Mutating a minibinder against a PilT protein domain protein

The target is a PilT protein domain protein from Nostocales.

Target sequence, which may be one domain of the protein: MKYLYDTNIFIYYLAGDETVSELFSDAFLNNNYVVISPIIRIELLCFSGLSDDETEVIENLLSQFDSIAISRKVENQTIALKRKHKIKLPDAIIAATALCQEAVVITRNVHDFQCITELKLENPFDDE

Starting binder sequence: HLSPAEAGEQEARRRAFIRPLLTEIDQRIGQLKRVSQEIRDLFPEAKRLFEANDVRRTVDAIERLLDLIDDAAEEDARRAAQ

Folding the sequences together gives this model.
């Protein structure tokens, strides 16, 4: 399967949540292709007070995934989504990237994306 | 299963990551011109959940706080432009 992890998945993982830890296991990552957006790196590294060590941990974590550039194709898809839906720009970029990549978005906040009917969504916490 | 030493290291990593997030939230609340009652109630709760090592609810509270703070900051900016 091809997946795109939303920023909140990384936050839960870095905080030590057991449910999302499977999504970062060697077993899962060896059997699936997982991509990210530059938006995810930006959002994770913007927090005040991150030490150099914490920044390095985040950078090393993110280095495991292909980061899909916000290309003209992604930009155009983002524009279309923003014109059609009431969605915040970071979420629109994530959704547009997933559509261009034919990836399933993994997120805790499925509601933020549900207006986009062509988008495939999974919430890893639903089985709880 | 983690050994006691490994569990201690995991907990230290959680504290190291979550604490910057709580610090960021505290700073951004201090920059708001108006702070809603929901923010005033939820931030102490997030800190309590963090100290209780309730990872899931701590992150849930942090995510909600960031959304509320973003909305409040946008409203402050809108009022300043009038």
């Amino acid at each position: 399967m091809k997946y795109l992890y939303d920023t909140n998945i990384f936050i839960y993982y870095l905080a030590g949540d057991e449910t999302v830890s499977e999504l970062f296991s060697d077993a899962f990552l060896n059997n699936n292709y997982v991509v990210i957006s530059p938006i995810i790196r930006i959002e994770l590294l913007c927090f005040s007070g991150l030490s150099d060590d914490e920044t390095e941990v985040i950078e090393n974590l993110l280095s495991q995934f292909d980061s899909i550039a916000i290309s003209r194709k992604v930009e155009n898809q983002t524009i279309a989504l923003k014109r059609k839906h009431k969605i915040k720009l970071p979420d629109a970029i994530i959704a547009a990237t997933a559509l261009c990549q034919e990836a399933v978005v993994i997120t805790r906040n499925v509601h933020d994306f549900q207006c986009i009917t062509e988008l495939k969504l999974e919430n890893p916490f639903d089985d709880e | 299963h983690l050994s006691p030493a490994e569990a201690g290291e995991q907990e230290a990593r959680r504290r190291a990551f979550i604490r910057p997030l709580l610090t960021e939230i505290d700073q951004r609340i201090g920059q708001l011109k108006r702070v809603s009652q929901e923010i005033r109630d939820l931030f102490p709760e997030a800190k309590r959940l963090f100290e209780a090592n309730d990872v899931r609810r701590t992150v849930d509270a942090i995510e909600r706080l960031l959304d509320l703070i973003d909305d409040a900051a946008e409203e402050d900016a809108r009022r300043a432009a009038q």

The structures and binding effects described here, however plausible, are computed predictions and have not been measured.

Binder Gln27, on helix 1, only grazes target Ser48. What does the mutation Gln27His do to the starting design, which serves as the first baseline?

The score stays about level, and the baseline stands. His27 makes no lasting contact with the target, which suggests that this position has little to contribute.

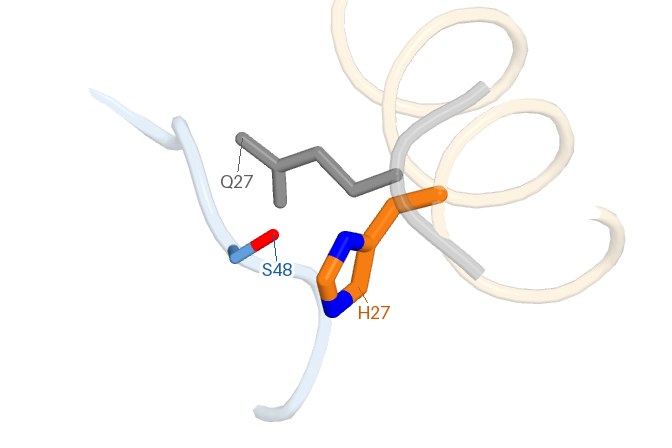
Gln27His is shown with target Ser48, with the old side chain in gray, the new one in orange and the target's residues in blue. The close-ups each come from a single predicted structure, whose polar contacts are dashed; the discussion ignores those that don't recur across predictions.

Binder Arg14, also on helix 1, rests against target Ala15. How does Arg14Gln fare?

It is superior by the score and becomes the baseline. Gln14 touches both Ala15 and the neighboring loop residue Gly16 of the target, although binder Val59 loses its contact with target Ile11. The gain may come from engaging this stretch of the target at a point beyond Ala15.

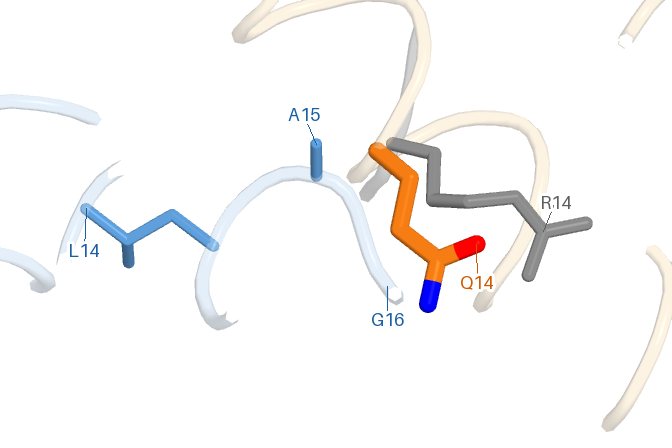
Arg14Gln is shown with target Leu14, Ala15 and Gly16.

With binder Gln14 now lying against target Ala15 and Gly16, what follows from Gln14Val?

The variant is inferior by the score, so glutamine stays. Val14 keeps the contact with target Ala15 but loses the one with Gly16. A short, branched side chain with no polar group probably has fewer ways to engage the spot where the target's helix gives way to a loop.

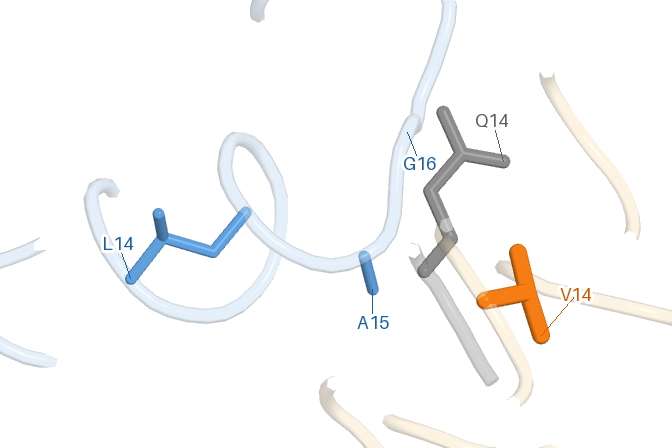
Gln14Val is shown with target Leu14, Ala15 and Gly16.

Binder Ile18, a turn further along helix 1, also sits against target Ala15. What is the effect of Ile18Trp?

By the score it is far inferior, and Ile18 is kept. The mutant cannot be placed on the target with confidence, so its contacts are unknown. A plausible reading is that the helix lies too close to the target here to admit tryptophan's large double ring.

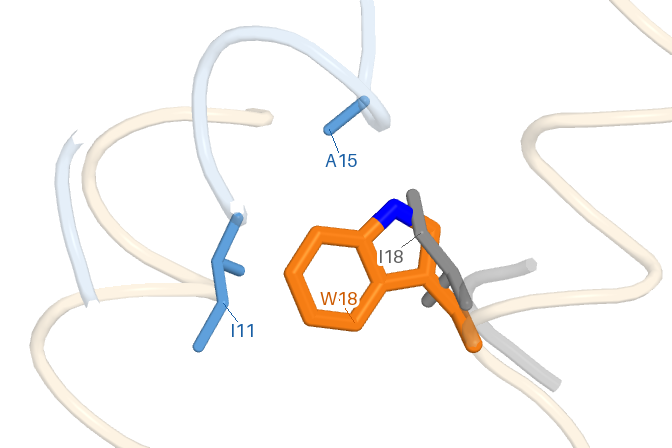
Ile18Trp is shown with target Ile11 and Ala15.

On helix 3, binder Val55 touches target Ala15 and Asp17. How does Val55Trp compare with the baseline?

The two are comparable by the score, and the mutation is not carried forward. Trp55 touches target Ala15 but not Asp17. Elsewhere, binder Gln14 gains a hydrogen bond to the backbone of target Ala15, and binder Val59 again meets target Ile11. Position 55 seems to have room for bulk, though these added contacts bring no net gain.

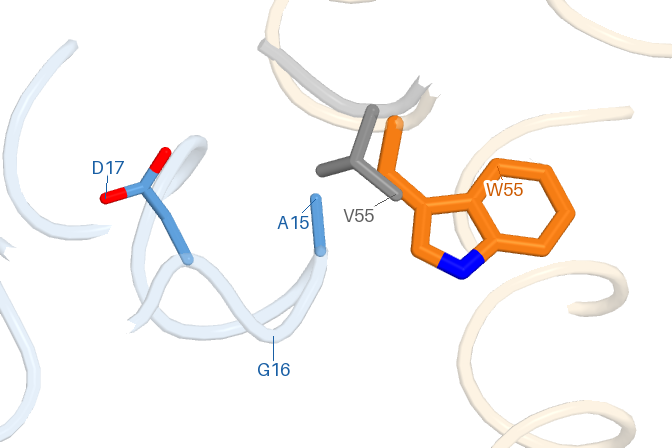
Val55Trp is shown with target Ala15, Gly16 and Asp17.

Binder Glu24, on helix 1, lies against Phe47 in a target loop and forms hydrogen bonds with the backbone and side chain of target Ser48. What happens with Glu24Phe?

This round's design is inferior by the score and is set aside. Phe24 still meets target Phe47, but its side chain cannot form the hydrogen bonds to Ser48. Contact between two aromatic rings apparently does not make up for the lost polar link to the loop.

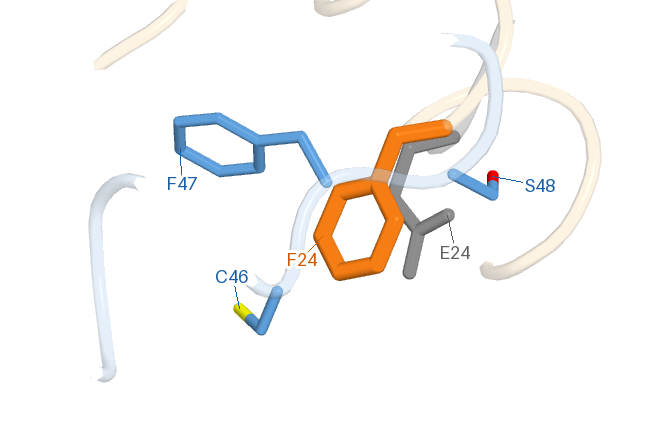
Glu24Phe is shown with target Cys46, Phe47 and Ser48.

The baseline still has Val55 against target Ala15 and Asp17. Where does Val55Thr leave the design?

It remains about even by the score, so valine is retained. Thr55 contacts only Ala15 on the target. Threonine has nearly the shape of valine, with a hydroxyl in place of a methyl, and the site appears indifferent to that added polarity.

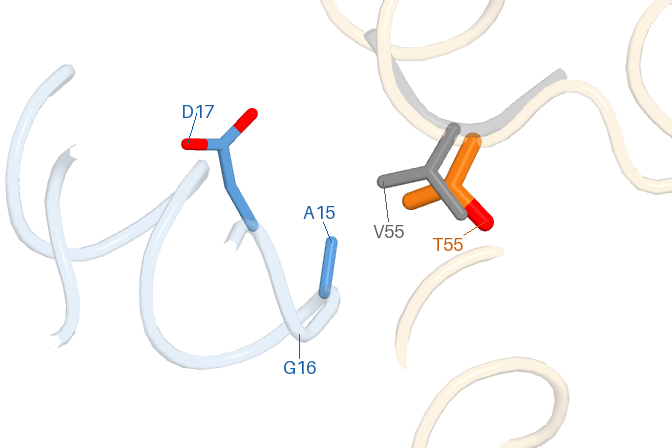
Val55Thr is shown with target Ala15, Gly16 and Asp17.

Binder Asp60, on helix 3, makes a hydrogen bond to target Tyr12 and a salt bridge with target Arg108. What comes of Asp60Met?

The result is far inferior by the score, and Asp60 stays. Met60 lies against the same target residues but makes neither polar interaction. Among other shifts, binder Glu63 gains hydrogen bonds to target Asn8 and Tyr12, binder Phe17 reaches target Leu50, and binder Val55 leaves target Asp17. Binder Arg56 also no longer sits near the like charge of target Arg108. These changes do not offset the loss, probably because burying an arginine and a tyrosine hydroxyl is costly without a well-placed carboxylate to pair with both.

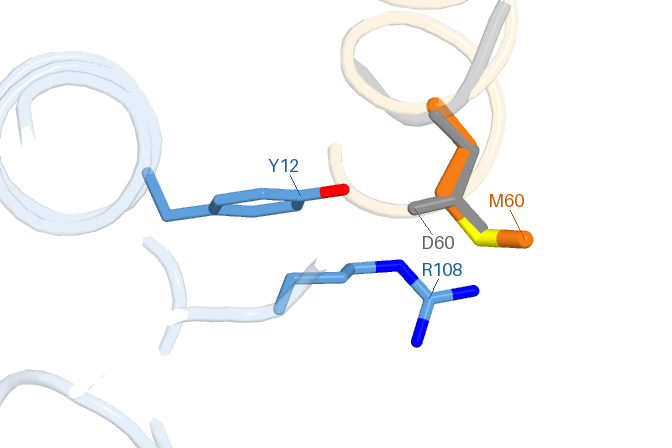
Asp60Met is shown with target Tyr12 and Arg108.

Binder Arg56, on helix 3, touches target Tyr12, Asp17 and Phe125. In the starting model it also forms salt bridges with target Asp17 and Glu128 and a hydrogen bond to target Thr19, while lying near the positive charge of target Arg108. How does Arg56Trp turn out?

It proves far inferior by the score, leaving the baseline unchanged. No reliable bound arrangement emerges, so no new contacts can be described. Tryptophan lacks arginine's charge and flexible reach, and the polar network likely matters much more than any relief from repulsion by target Arg108.

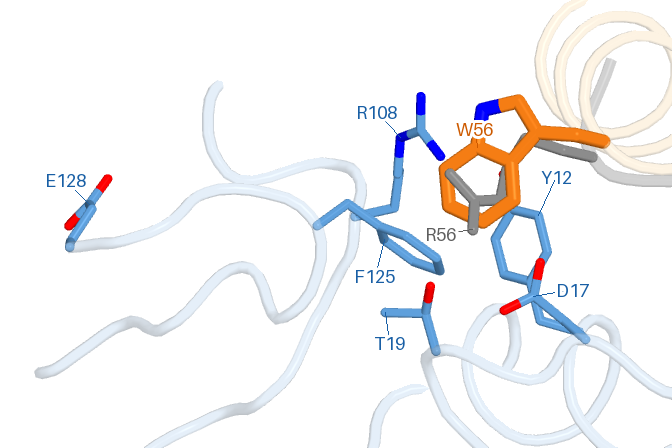
Arg56Trp is shown with target Tyr12, Asp17, Thr19, Arg108, Phe125 and Glu128.

What does Val55Leu do at the binder position where valine touches target Ala15 and Asp17?

It gives a design that is superior by the score, and Leu55 joins Gln14 in the baseline. Leu55 contacts only Ala15 on the target, and binder Val59 regains its contact with target Ile11. Tryptophan produced both of these changes without a benefit, so the contacts do not explain the gain. Leucine may simply fit the local surface better.

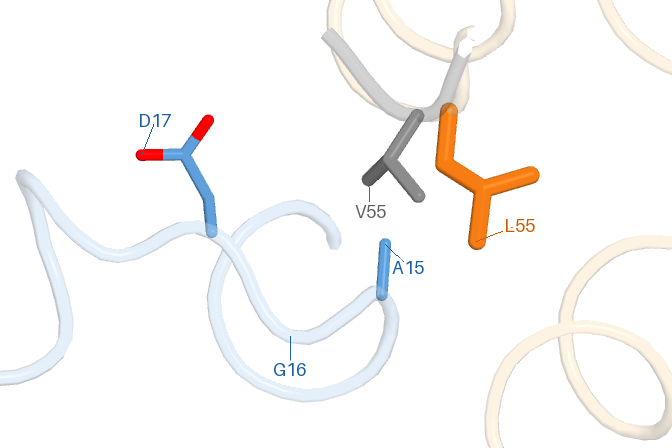
Val55Leu is shown with target Ala15, Gly16 and Asp17.

Binder Glu63, on helix 3, rests against target Asn8. How does the design respond to Glu63Leu?

By the score the mutant is superior, and it becomes the baseline. Leu63 lies against target Tyr12 instead. The likely advantage is that a nonpolar side chain can cover part of the tyrosine ring, whereas glutamate brought a charge to the interface without a salt bridge to the target.

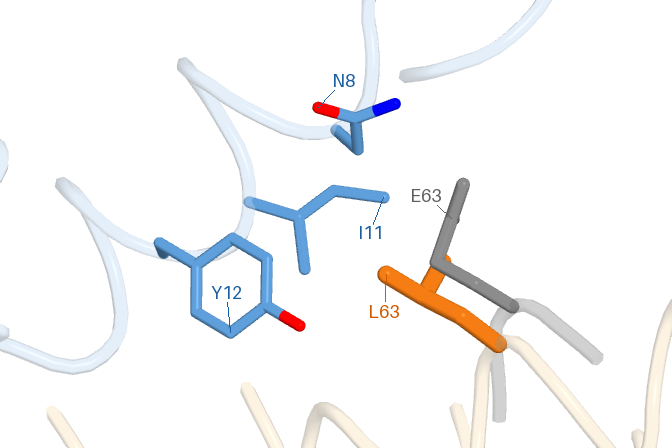
Glu63Leu is shown with target Asn8, Ile11 and Tyr12.

Binder Pro20, on helix 1, meets the target loop at Gly49 and Leu50. What does Pro20Ala change?

It changes little by the score, and proline is kept. Ala20 touches the same loop residues, while binder Leu63 takes over from Val59 in contacting target Ile11. Alanine generally suits a helix better than proline does, but either compact side chain seems adequate here.

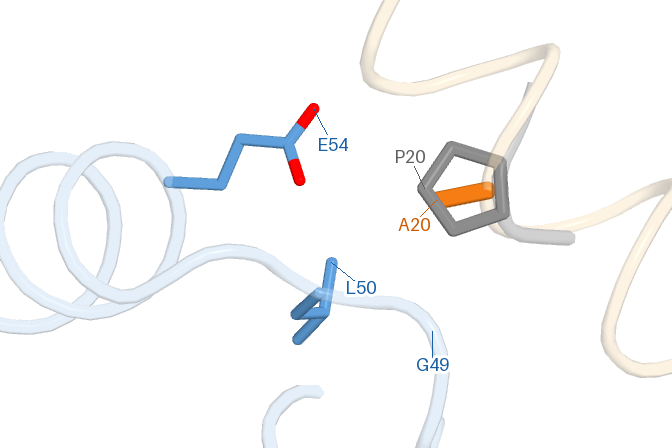
Pro20Ala is shown with target Gly49, Leu50 and Glu54.

Binder Gln14 continues to touch target Ala15 and Gly16. What is the outcome of Gln14Asn, which shortens the side chain by one carbon?

The score shows a near tie, so Gln14 remains. Asn14 keeps target Ala15, loses Gly16 and forms a hydrogen bond to the backbone of target Leu14. That bond may compensate for the lost contact, an option that valine's side chain does not have.

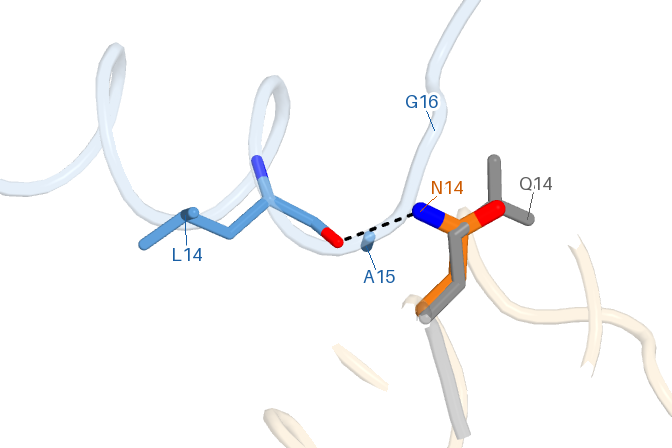
Gln14Asn is shown with target Leu14, Ala15 and Gly16.

Binder Leu66, on helix 3, leans on target Phe47. How does Leu66Met perform?

It is on a par with the baseline by the score and is not adopted. Met66 preserves the contact with target Phe47, suggesting that either of these similarly sized hydrophobic side chains can cover the ring.

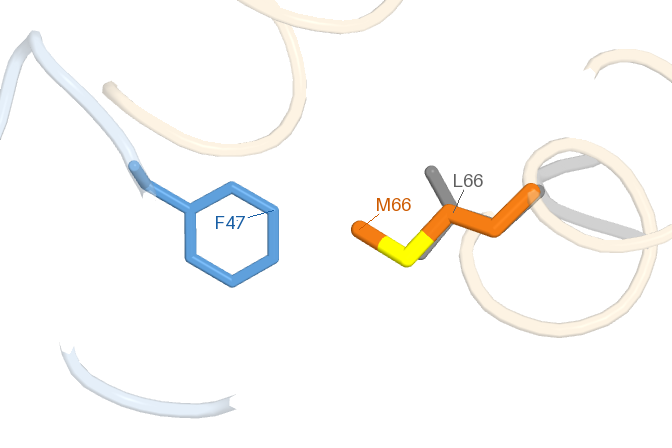
Leu66Met is shown with target Phe47.

Binder Gln27 still makes only glancing contact with target Ser48. What results from Gln27Asn?

The design is essentially unchanged by the score, and the baseline holds. Asn27 likewise just brushes target Ser48. Together with the histidine result, this points to a position at the margin of the interface.

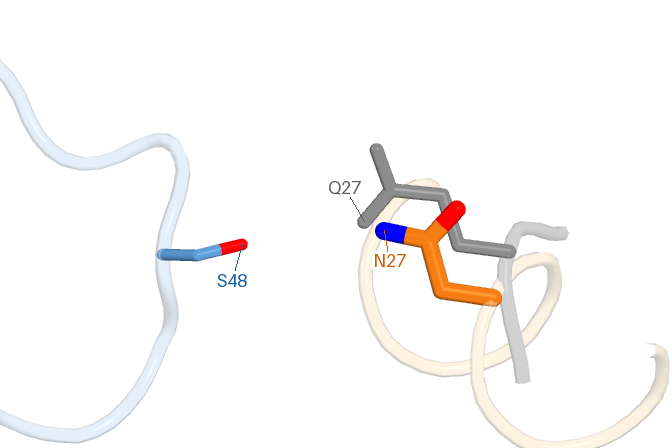
Gln27Asn is shown with target Ser48.

In the current baseline, binder Glu24 touches target Phe47 and makes a hydrogen bond to target Ser48. How does Glu24Thr compare?

The two designs are about equal by the score, so glutamate stays. Thr24 keeps the contact with target Phe47 and bonds to both the backbone and side chain of Ser48. Binder Gln27 also gains a hydrogen bond to that serine, and binder Leu63 reaches target Asn8. Since threonine is tolerated and phenylalanine is penalized, hydrogen bonding probably matters more at position 24 than negative charge.

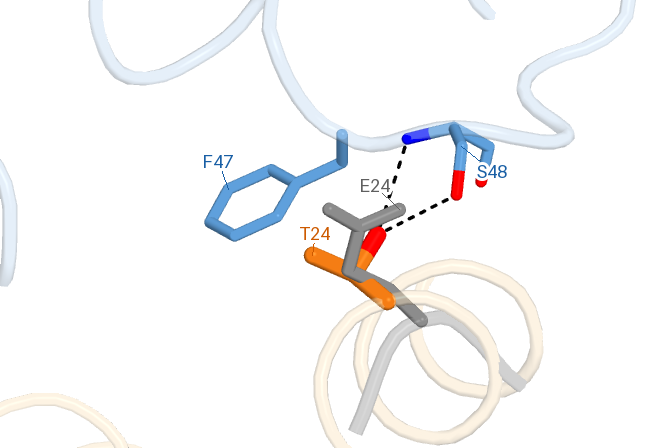
Glu24Thr is shown with target Phe47 and Ser48.

Binder Gln14 lies against target Ala15 and Gly16. What happens when Gln14Arg restores the starting residue in a binder that now carries Leu55 and Leu63?

The score is about the same, and Gln14 is retained. This time Arg14 touches target Gly16 as well as Ala15, and binder Leu63 gains a contact with target Asn8. Arginine's wider contact may be why glutamine's earlier advantage disappears. The effect of a mutation can depend on the rest of the design.

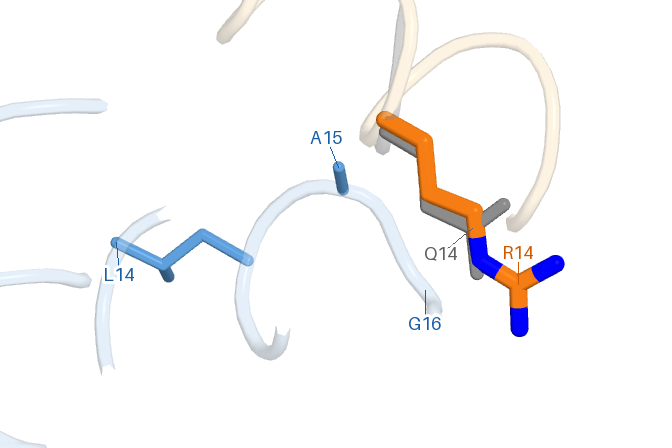
Gln14Arg is shown with target Leu14, Ala15 and Gly16.

Binder Ala16, on helix 1, scarcely reaches target Glu54. What does Ala16His bring?

The mutant is inferior by the score, so alanine stays. His16 also makes only faint contact with target Glu54, and the contacts leave the decline unexplained. One possibility is that alanine better supports the binder's own helix.

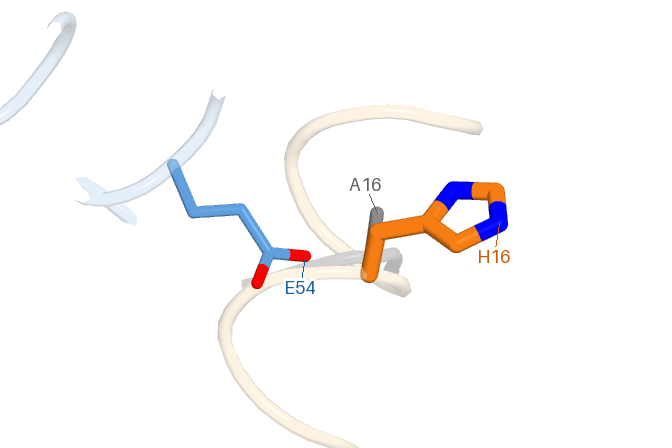
Ala16His is shown with target Glu54.

The best design overall carries Arg14Gln, Val55Leu and Glu63Leu. It is far superior to the starting binder by the score, and its interface is predicted with confidence.

Final binder sequence: HLSPAEAGEQEARQRAFIRPLLTEIDQRIGQLKRVSQEIRDLFPEAKRLFEANDLRRTVDAILRLLDLIDDAAEEDARRAAQ

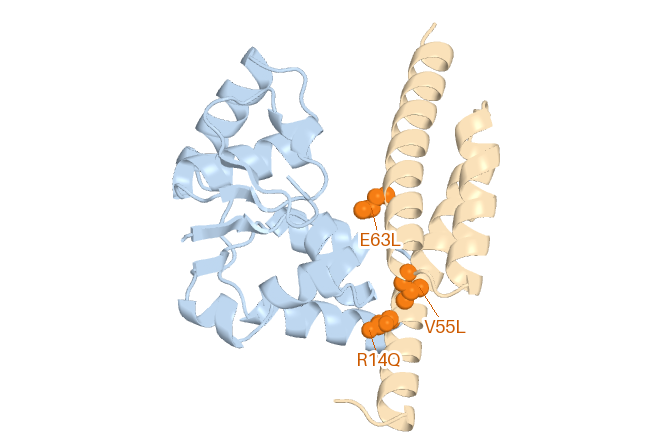
The whole final complex is shown with the target in pale blue, the binder in pale orange and the side chains that differ from the start as orange spheres.

Against this target, the predictions favor a binder with two charged anchors on helix 3. Arg56 pairs with target Asp17, bonds to Thr19 and lies against Tyr12 and Phe125, while binder Asp60 engages target Tyr12 and Arg108. Nonpolar side chains are favored around them, with Leu55 on target Ala15 and Leu63 on target Tyr12. Binder Val59 covers target Ile11 and Tyr12, and leucine or methionine at binder position 66 covers target Phe47. Binder Asp71 adds a modelled salt bridge with target Lys88, though neither it nor Val59 is tested by mutation.

On helix 1, the predictions favor a polar residue at position 14 that engages more than target Ala15, isoleucine over tryptophan at 18, and a hydrogen-bonding residue such as glutamate or threonine at 24, facing target Ser48. Proline and alanine both serve at binder position 20, and position 27 accepts each polar residue tried. Binder Phe17 and Leu21, also untested, supply hydrophobic contact, the former with target Ile11, Leu14 and Ile58 and the latter with target Phe47. For predicted binding, the changes most to be avoided are a bulky ring at binder position 18 and a hydrophobic replacement for Arg56 or Asp60, followed by valine at 14, histidine at 16 and phenylalanine at 24.